# Substitutions in a minibinder against a carrier domain-containing protein

The target is a carrier domain-containing protein from Pseudomonadota.

Target sequence: MMSSEVKDVIDRVIRKIAEERSLSLPALKGDTEVVDELGFSSMMVAGLIANLEEEFGVDPFQDEDVMITDIRTIKHLCDVYVSCLARSR

Starting binder sequence: SKIERLKELLEIAESGGGDPEEVAREIEEVIWAAVQYAINLNRRAYGEAGARSAISFIEKLSEEPGATIVDQGRALYEFIQKAEEVLQ

Co-folded model of the target and the binder:
């Protein structure tokens, strides 16, 4: 899966979650901070990760080597899924 | 276990014990692990349909207006307990 396709899915899920909460979103750039700039609570971030597992069919966070607390930006989240998808081929 | 810790924290918060800000912060720290556990547990109990149901439940829970982290933690804990009963 191309990295641009992964980012498009992540953006779509972020927008879906925000629309359901009537939240205004900043521009969703690679350097946008997932926790600090989206206005998401810890539970909303958990919901995002849960949806991404369903969308991609992989769970990179089952592996002890990948910690959710290490995720800072949209690009980082995208890179985690791109890498996980590449390994699952 | 993170789920046992979640239960302990919920009991403290619901009894009015401890420092409310610190208890809420500790629940925030374990709740992601509980979410990931709930999805995986429901996948084991009910298959991929169970994982999707857990995702939907978590999403709905995250959208609950006015819910505190304690409210969300309690609901998630009870959801987890139902799936564990199936796997016994």
């Amino acid at each position: 899966m191309m990295s641009s396709e992964v980012k498009d899915v992540i953006d779509r899920v972020i927008r879906k979650i925000a629309e359901e909460r009537s939240l205004s979103l900043p521009a969703l750039k690679g350097d946008t901070e997932v926790v600090d700039e989206l206005g998401f609570s810890s539970m909303m971030v958990a919901g995002l990760i849960a949806n991404l597992e369903e969308e991609f069919g992989v769970d990179p966070f089952q592996d002890e080597d990948v910690m959710i607390t290490d995720i800072r930006t949209i690009k980082h989240l995208c890179d985690v899924y791109v890498s996980c998808l590449a390994r699952s081929r | 276990s993170k789920i046992e810790r979640l239960k302990e924290l919920l009991e403290i918060a619901e009894s009015g014990g401890g420092d409310p800000e610190e208890v809420a912060r500790e629940i925030e720290e374990v709740i992601w692990a509980a979410v990931q556990y709930a999805i995986n547990l429901n996948r084991r109990a009910y298959g991929e349909a169970g994982a999707r149901s857990a995702i939907s439940f978590i999403e709905k829970l995250s959208e609950e207006p006015g819910a505190t982290i304690v409210d969300q933690g309690r609901a998630l804990y009870e959801f987890i307990q139902k799936a564990e009963e199936v796997l016994q």

Every complex described here is modeled, and every binding outcome is a prediction drawn from those models rather than a measurement.

## I55L

Ile55 lies in helix 3 of the binder. Its contacts are unknown, because the starting design cannot be placed reliably on the target. Per the model, I55L probably leaves recognition about as it is. The complex remains undefined, suggesting that rearranging an aliphatic side chain offers the target nothing new. The starting design remains the parent sequence, on which the next variant is built.

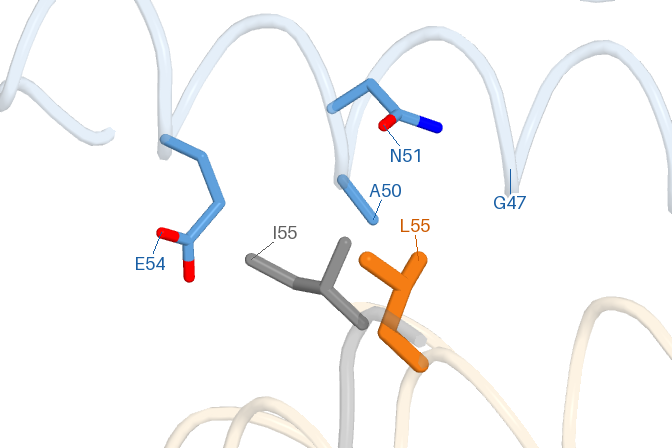
I55L near target Gly47, Ala50, Asn51 and Glu54, with the old side chain gray, the new one orange and target residues blue. In every panel, a dashed line is a polar contact in that particular model; only those that persist from model to model count as bonds in the text.

## I55Y

This variant replaces the same isoleucine with an aromatic ring bearing a hydroxyl. Predicted affinity rises sharply, and I55Y enters the parent sequence. The binder now adopts a defined pose, with Tyr55 lying against target Ile49, Ala50, Glu53 and Asp59 and hydrogen-bonding to that aspartate. Tyrosine probably suits this mixed patch because it combines a broad packing surface with a polar tip.

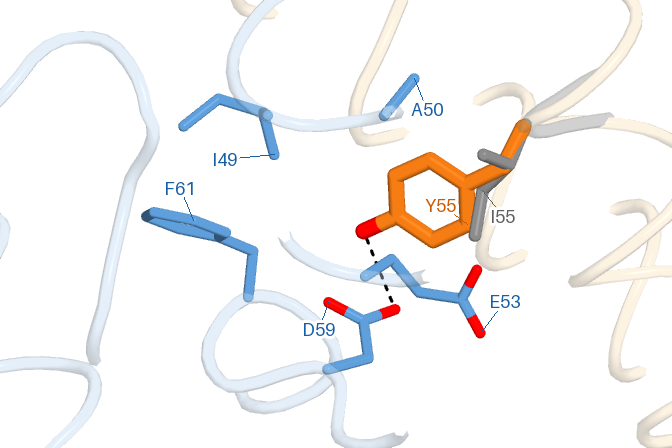
I55Y, with the old binder laid onto the new pose, beside target Ile49, Ala50, Glu53, Asp59 and Phe61.

## E28N and Y55V

Binder Glu28, in helix 2, hydrogen-bonds to target Ser42, while Tyr55 covers the patch just described. Together, E28N and Y55V are predicted to be strongly destabilizing for binding, and neither is kept. The binder again lacks a reliable placement. Losing the ring is a plausible cause, given the other aliphatic residues at position 55, but the two effects cannot be separated.

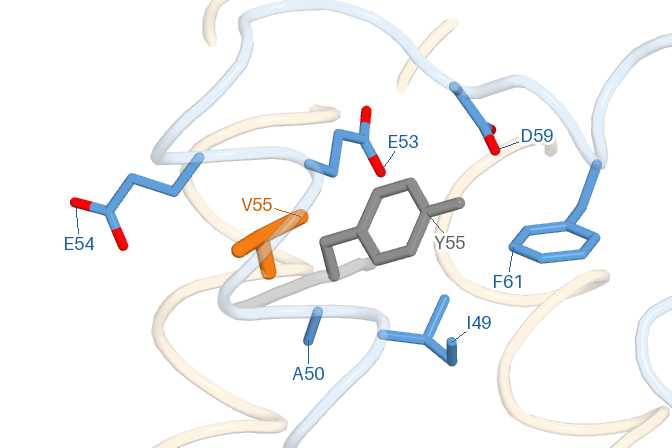
Y55V beside target Ile49, Ala50, Glu53 and Asp59.

## I31V

Ile31, in binder helix 2, rests against target Met43. If I31V is engineered into the binder, the target is expected to find it a tighter partner, and the substitution is carried forward.

Val31 still meets the methionine. Elsewhere, binder Asn40 gains a hydrogen bond to the backbone of target Phe61, while binder Trp32 gives up contacts with target Val35 and Ser42. The smaller side chain may let helix 2 settle differently.

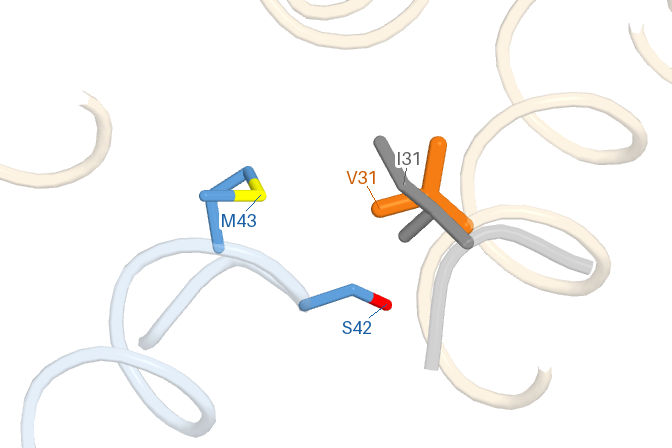
I31V beside target Ser42 and Met43.

## K82A

Lys82, in binder helix 4, makes no lasting contact with the target. Computed affinity after K82A stands about level with that of the parent sequence, which is retained. Alanine makes no contact either, as expected of a position outside the interface.

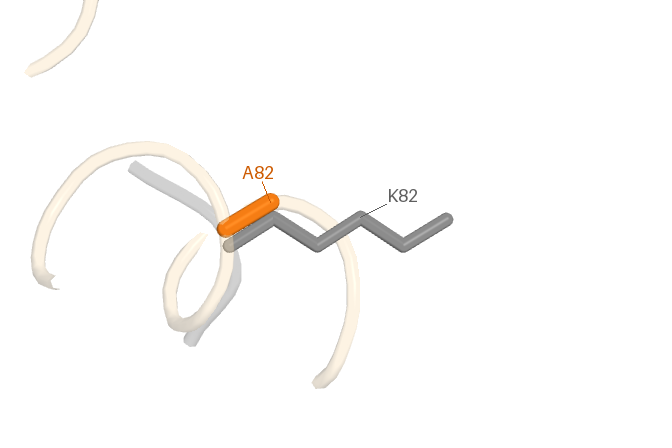
K82A, with no target residue close enough to be drawn.

## E48H

Glu48, in binder helix 3, only grazes target Gln62. When histidine takes its place, predicted affinity falls, so the glutamate stays. His48 finds no steady partner, while binder Trp32 picks up contacts with target Val35 and Ser42. These changes do not explain the loss.

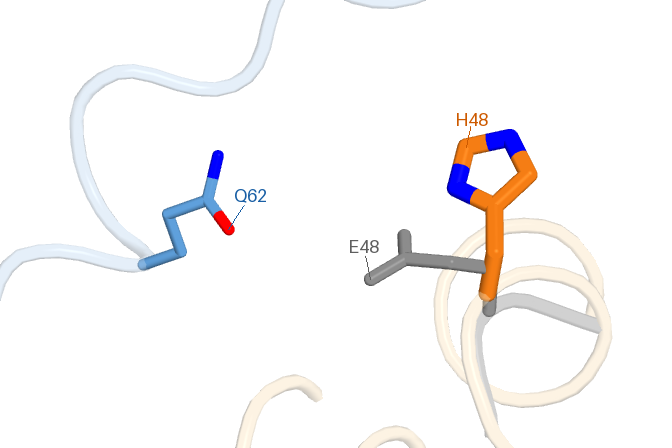
E48H near target Gln62.

## E63A

Glu63, in binder helix 3, sits near the like charge of target Glu20. According to the model, E63A probably leaves recognition intact, and the parent sequence is unchanged. Ala63 merely brushes target Arg21. The repulsion between the glutamates appears to cost little, perhaps because solvent screens it.

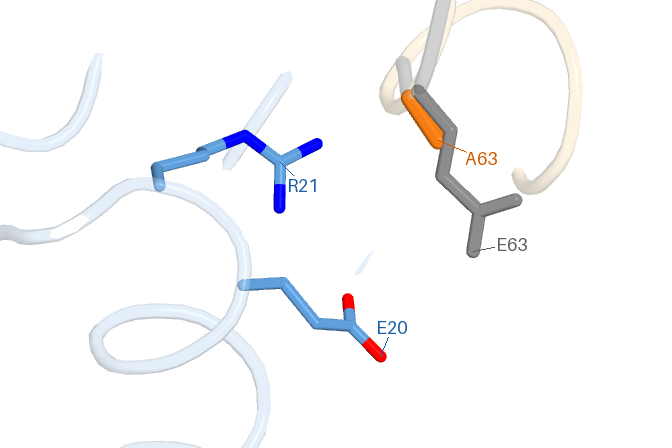
E63A near target Glu20 and Arg21.

## I58N

Ile58, in binder helix 3, presses against target Ala46. Predicted affinity drops steeply with I58N, and the variant is set aside. No well-defined complex emerges. A polar amide is probably a poor partner for the alanine's methyl group, which cannot replace the hydrogen bonds the amide makes with water.

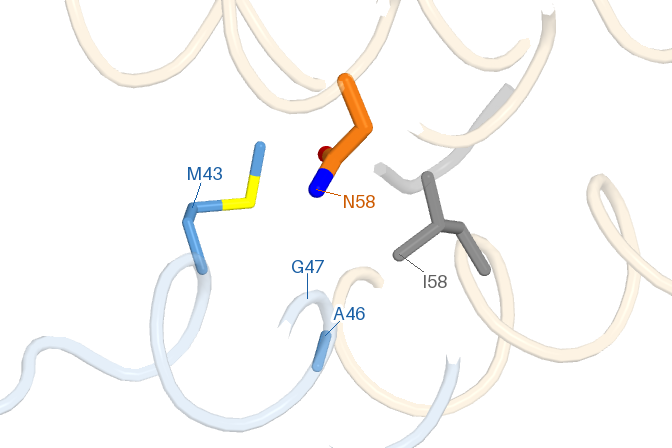
I58N beside target Met43, Ala46 and Gly47.

## E28L

Binder Glu28 holds target Ser42 through hydrogen bonds involving both side-chain and backbone atoms. The computed verdict on E28L is strongly destabilizing, and glutamate is retained. Leu28 only skims target Ser42 and Met43, and binder Val31 loses its contact with that methionine. Leucine's side chain cannot hydrogen-bond, which likely loosens this end of helix 2.

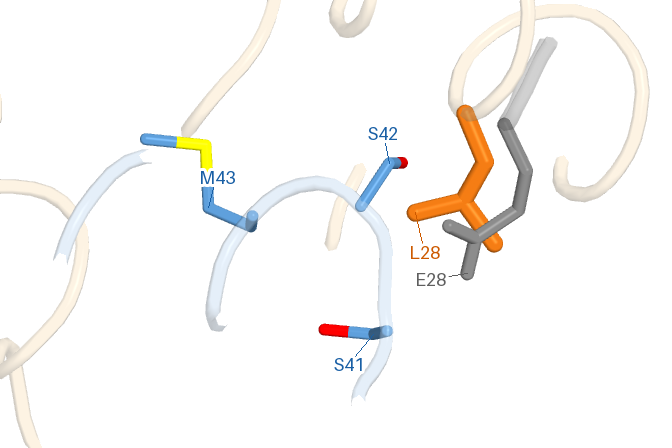
E28L beside target Ser41, Ser42 and Met43.

## Q36Y

Gln36, in binder helix 2, hydrogen-bonds to the target backbone at Phe61, Val66 and Ile68, and nestles against Phe61 and Ile68. With Q36Y built in, the target is expected to find the binder a much looser partner, so glutamine stays.

Tyr36 bonds instead to target Asp59 and touches Phe61 and Gln62. Binder Trp32 shifts its contacts, binder Asn40 loses its hydrogen bond, and binder Arg43 loses its salt bridge to target Asp59. A slim amide that both donates and accepts hydrogen bonds seems to fit this loop in a way the bulky ring cannot.

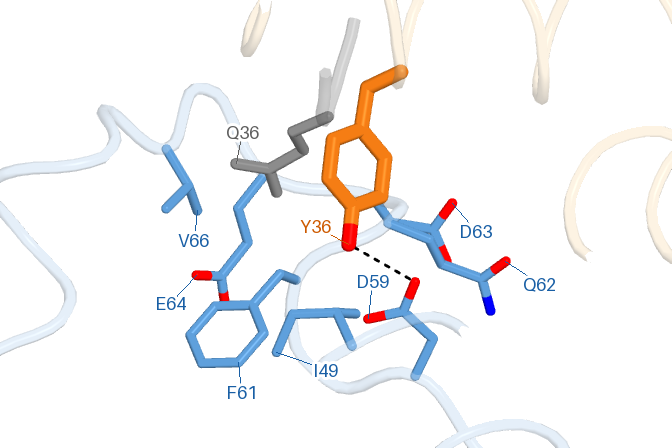
Q36Y among target Asp59, Phe61, Gln62 and Val66.

## R43Q

Arg43, in binder helix 2, pairs with target Asp59 and leans on target Gln62. Modeled affinity after R43Q stands far below that of the parent sequence, which keeps arginine. Gln43 hydrogen-bonds to target Gln62, but the salt bridge is gone. A neutral bond apparently cannot replace charge pairing on this acidic loop.

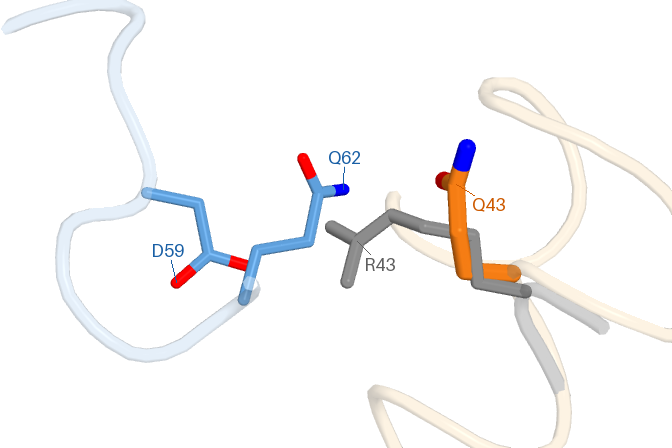
R43Q beside target Asp59 and Gln62.

## S62V

Ser62, in binder helix 3, touches target Met43 and hydrogen-bonds through its own backbone to target Arg21. When valine is put here, predicted affinity falls heavily, and the substitution is dropped.

Val62 contacts target Met43 and Gly47, but the bond to Arg21 disappears, and binder Glu28 trades part of its hydrogen bonding to target Ser42 for simple packing. The branched side chain may wedge apart closely fitting surfaces, at a cost that new contacts elsewhere do not repay.

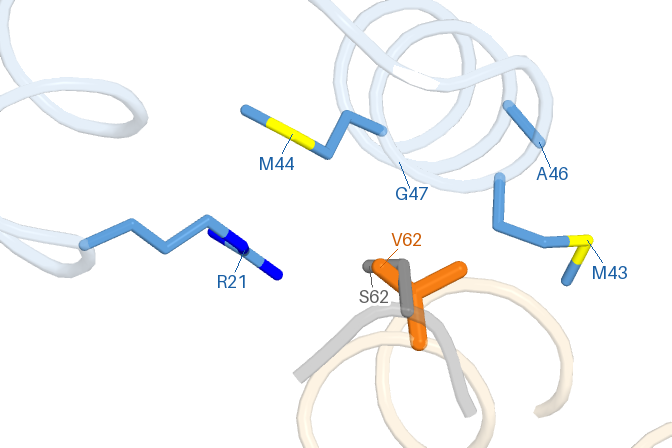
S62V among target Arg21, Met43, Ala46 and Gly47.

## Q72F

Gln72, in binder helix 4, also lies against target Met43. Per the model, Q72F probably impairs recognition, and it is not adopted. Phe72 keeps the methionine contact, but binder Val31 loses its own, and binder Glu28 loses some hydrogen bonding to target Ser42. The rigid ring may disturb the fit of its neighbors.

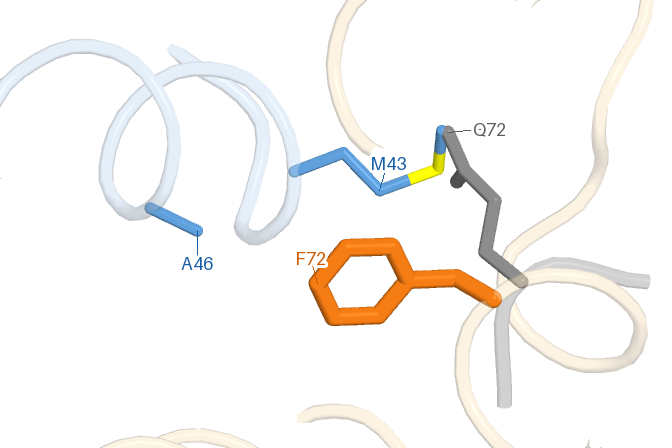
Q72F beside target Met43 and Ala46.

## E48D

This substitution shortens binder Glu48, which lightly touches target Gln62, while preserving its charge. Predicted affinity is essentially flat, and the parent sequence stands. Like histidine, Asp48 has no persistent target contact. The difference between them hints that negative charge is useful here, although no direct interaction shows why.

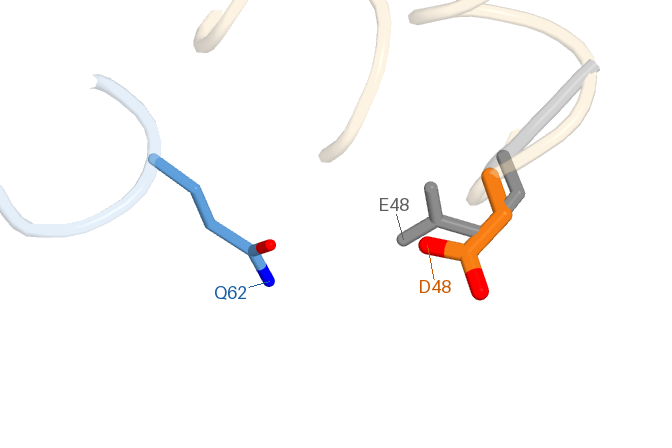
E48D near target Gln62.

## E28K

E28K reverses the charge of the binder residue that hydrogen-bonds to target Ser42. The model judges it strongly destabilizing for binding, and Glu28 remains. Lys28 makes no stable contact, although binder Trp32 now reaches target Ser42 and binder Gln36 reaches target Met67. The site probably calls for a hydrogen-bond acceptor, which lysine's side chain lacks.

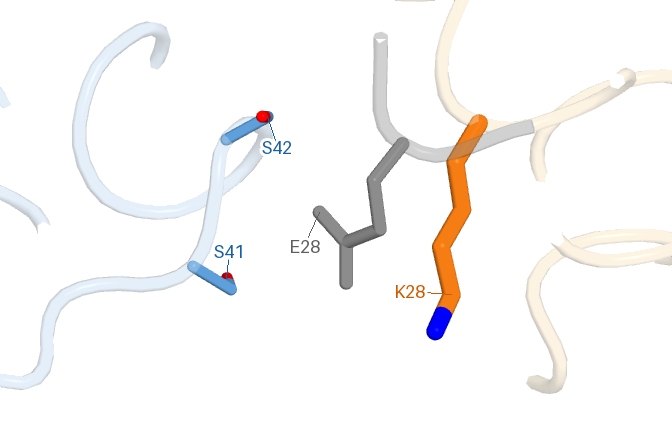
E28K near target Ser41 and Ser42.

## W32L and E59K

Trp32, in binder helix 2, contacts target Val45, Ile68 and Thr69. Glu59, in binder helix 3, hydrogen-bonds to target Asn51 but lies near the like charge of target Glu54. If both substitutions are made, the target is predicted to find the binder a tighter partner, and both join the parent sequence.

Leu32 fits against target Ser42, Val45, Ala46 and Ile68, and binder Val31 gains contact with Ser42. Lys59 rests on target Asn51 and forms a salt bridge with Glu54, though it approaches the like charge of target Lys16. Binder Arg52 meanwhile loses its bridge to target Glu53. The gain could reflect better packing, better charge pairing or both, since neither substitution is tested alone.

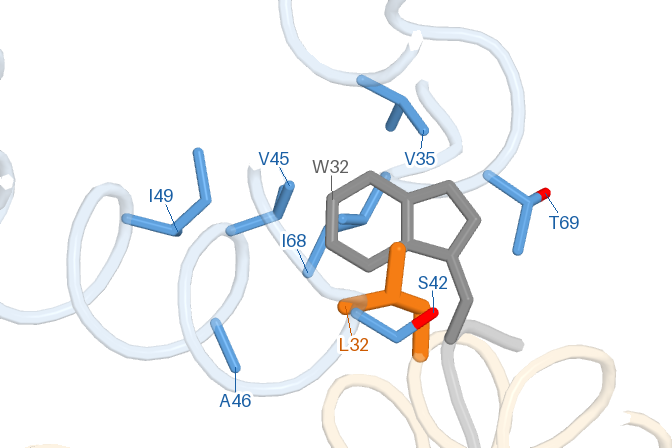
W32L among target Ser42, Val45, Ala46, Ile68 and Thr69.

## E28H and Y55H

Histidines replace binder Glu28, which bonds to target Ser42, and binder Tyr55, which covers target Ile49, Ala50, Glu53 and Asp59. Predicted affinity stands roughly level with that of the parent sequence, which is retained.

His28 touches and hydrogen-bonds to the serine, while His55 lies against target Glu53 and Asp59. Binder Arg52 regains its salt bridge, and binder Ile58 reaches target Ala50. Histidine plausibly preserves an acceptor at one site and a polar ring at the other, though a gain at either could mask a loss at the other.

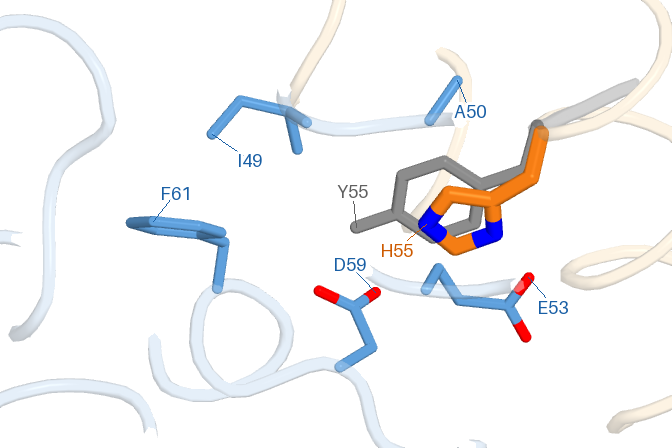
Y55H beside target Ile49, Ala50, Glu53, Asp59 and Phe61.

## The resulting design

The best design overall carries I31V, W32L, I55Y and E59K. Its interface is modeled with confidence, and it is predicted to bind far better than the starting design.

Final binder sequence: SKIERLKELLEIAESGGGDPEEVAREIEEVVLAAVQYAINLNRRAYGEAGARSAYSFIKKLSEEPGATIVDQGRALYEFIQKAEEVLQ

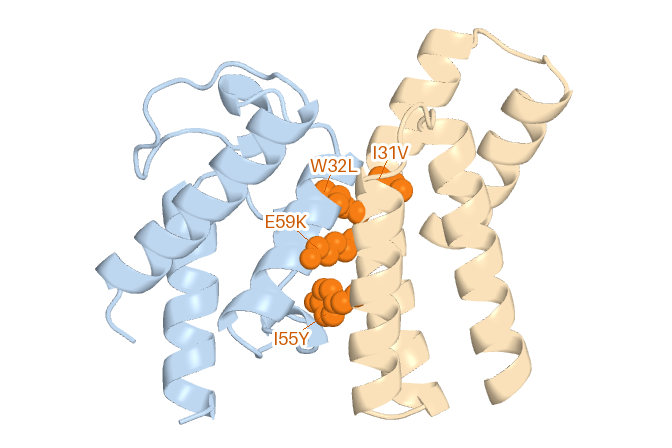
The whole final complex, with the target pale blue, the binder pale orange and the side chains that differ from the start as orange spheres.

## What the target asks of a binder

Along binder helix 2, the predictions favor specific polar groups: a hydrogen-bond acceptor such as glutamate at 28 for target Ser42, glutamine at 36 for the target's loop backbone, and arginine at 43 for target Asp59. Between them, modest hydrophobic residues fit well, with valine at 31 and leucine at 32, the latter assessed only alongside a lysine at 59 that faces target Glu54.

Along binder helix 3, they favor a polar aromatic ring at 55, with tyrosine best supported, a nonpolar side chain at 58 against target Ala46, and a small residue at 62 beside target Met43. Either acidic residue serves at 48, and positions 63 and 82 tolerate alanine.

The predictions argue against aliphatic residues at binder position 55, leucine or lysine at 28, a polar amide at 58 and loss of the charge at 43. They also disfavor added bulk at 36, 62 and 72, where the larger side chains still touch the target but appear to cost hydrogen bonds elsewhere in the interface.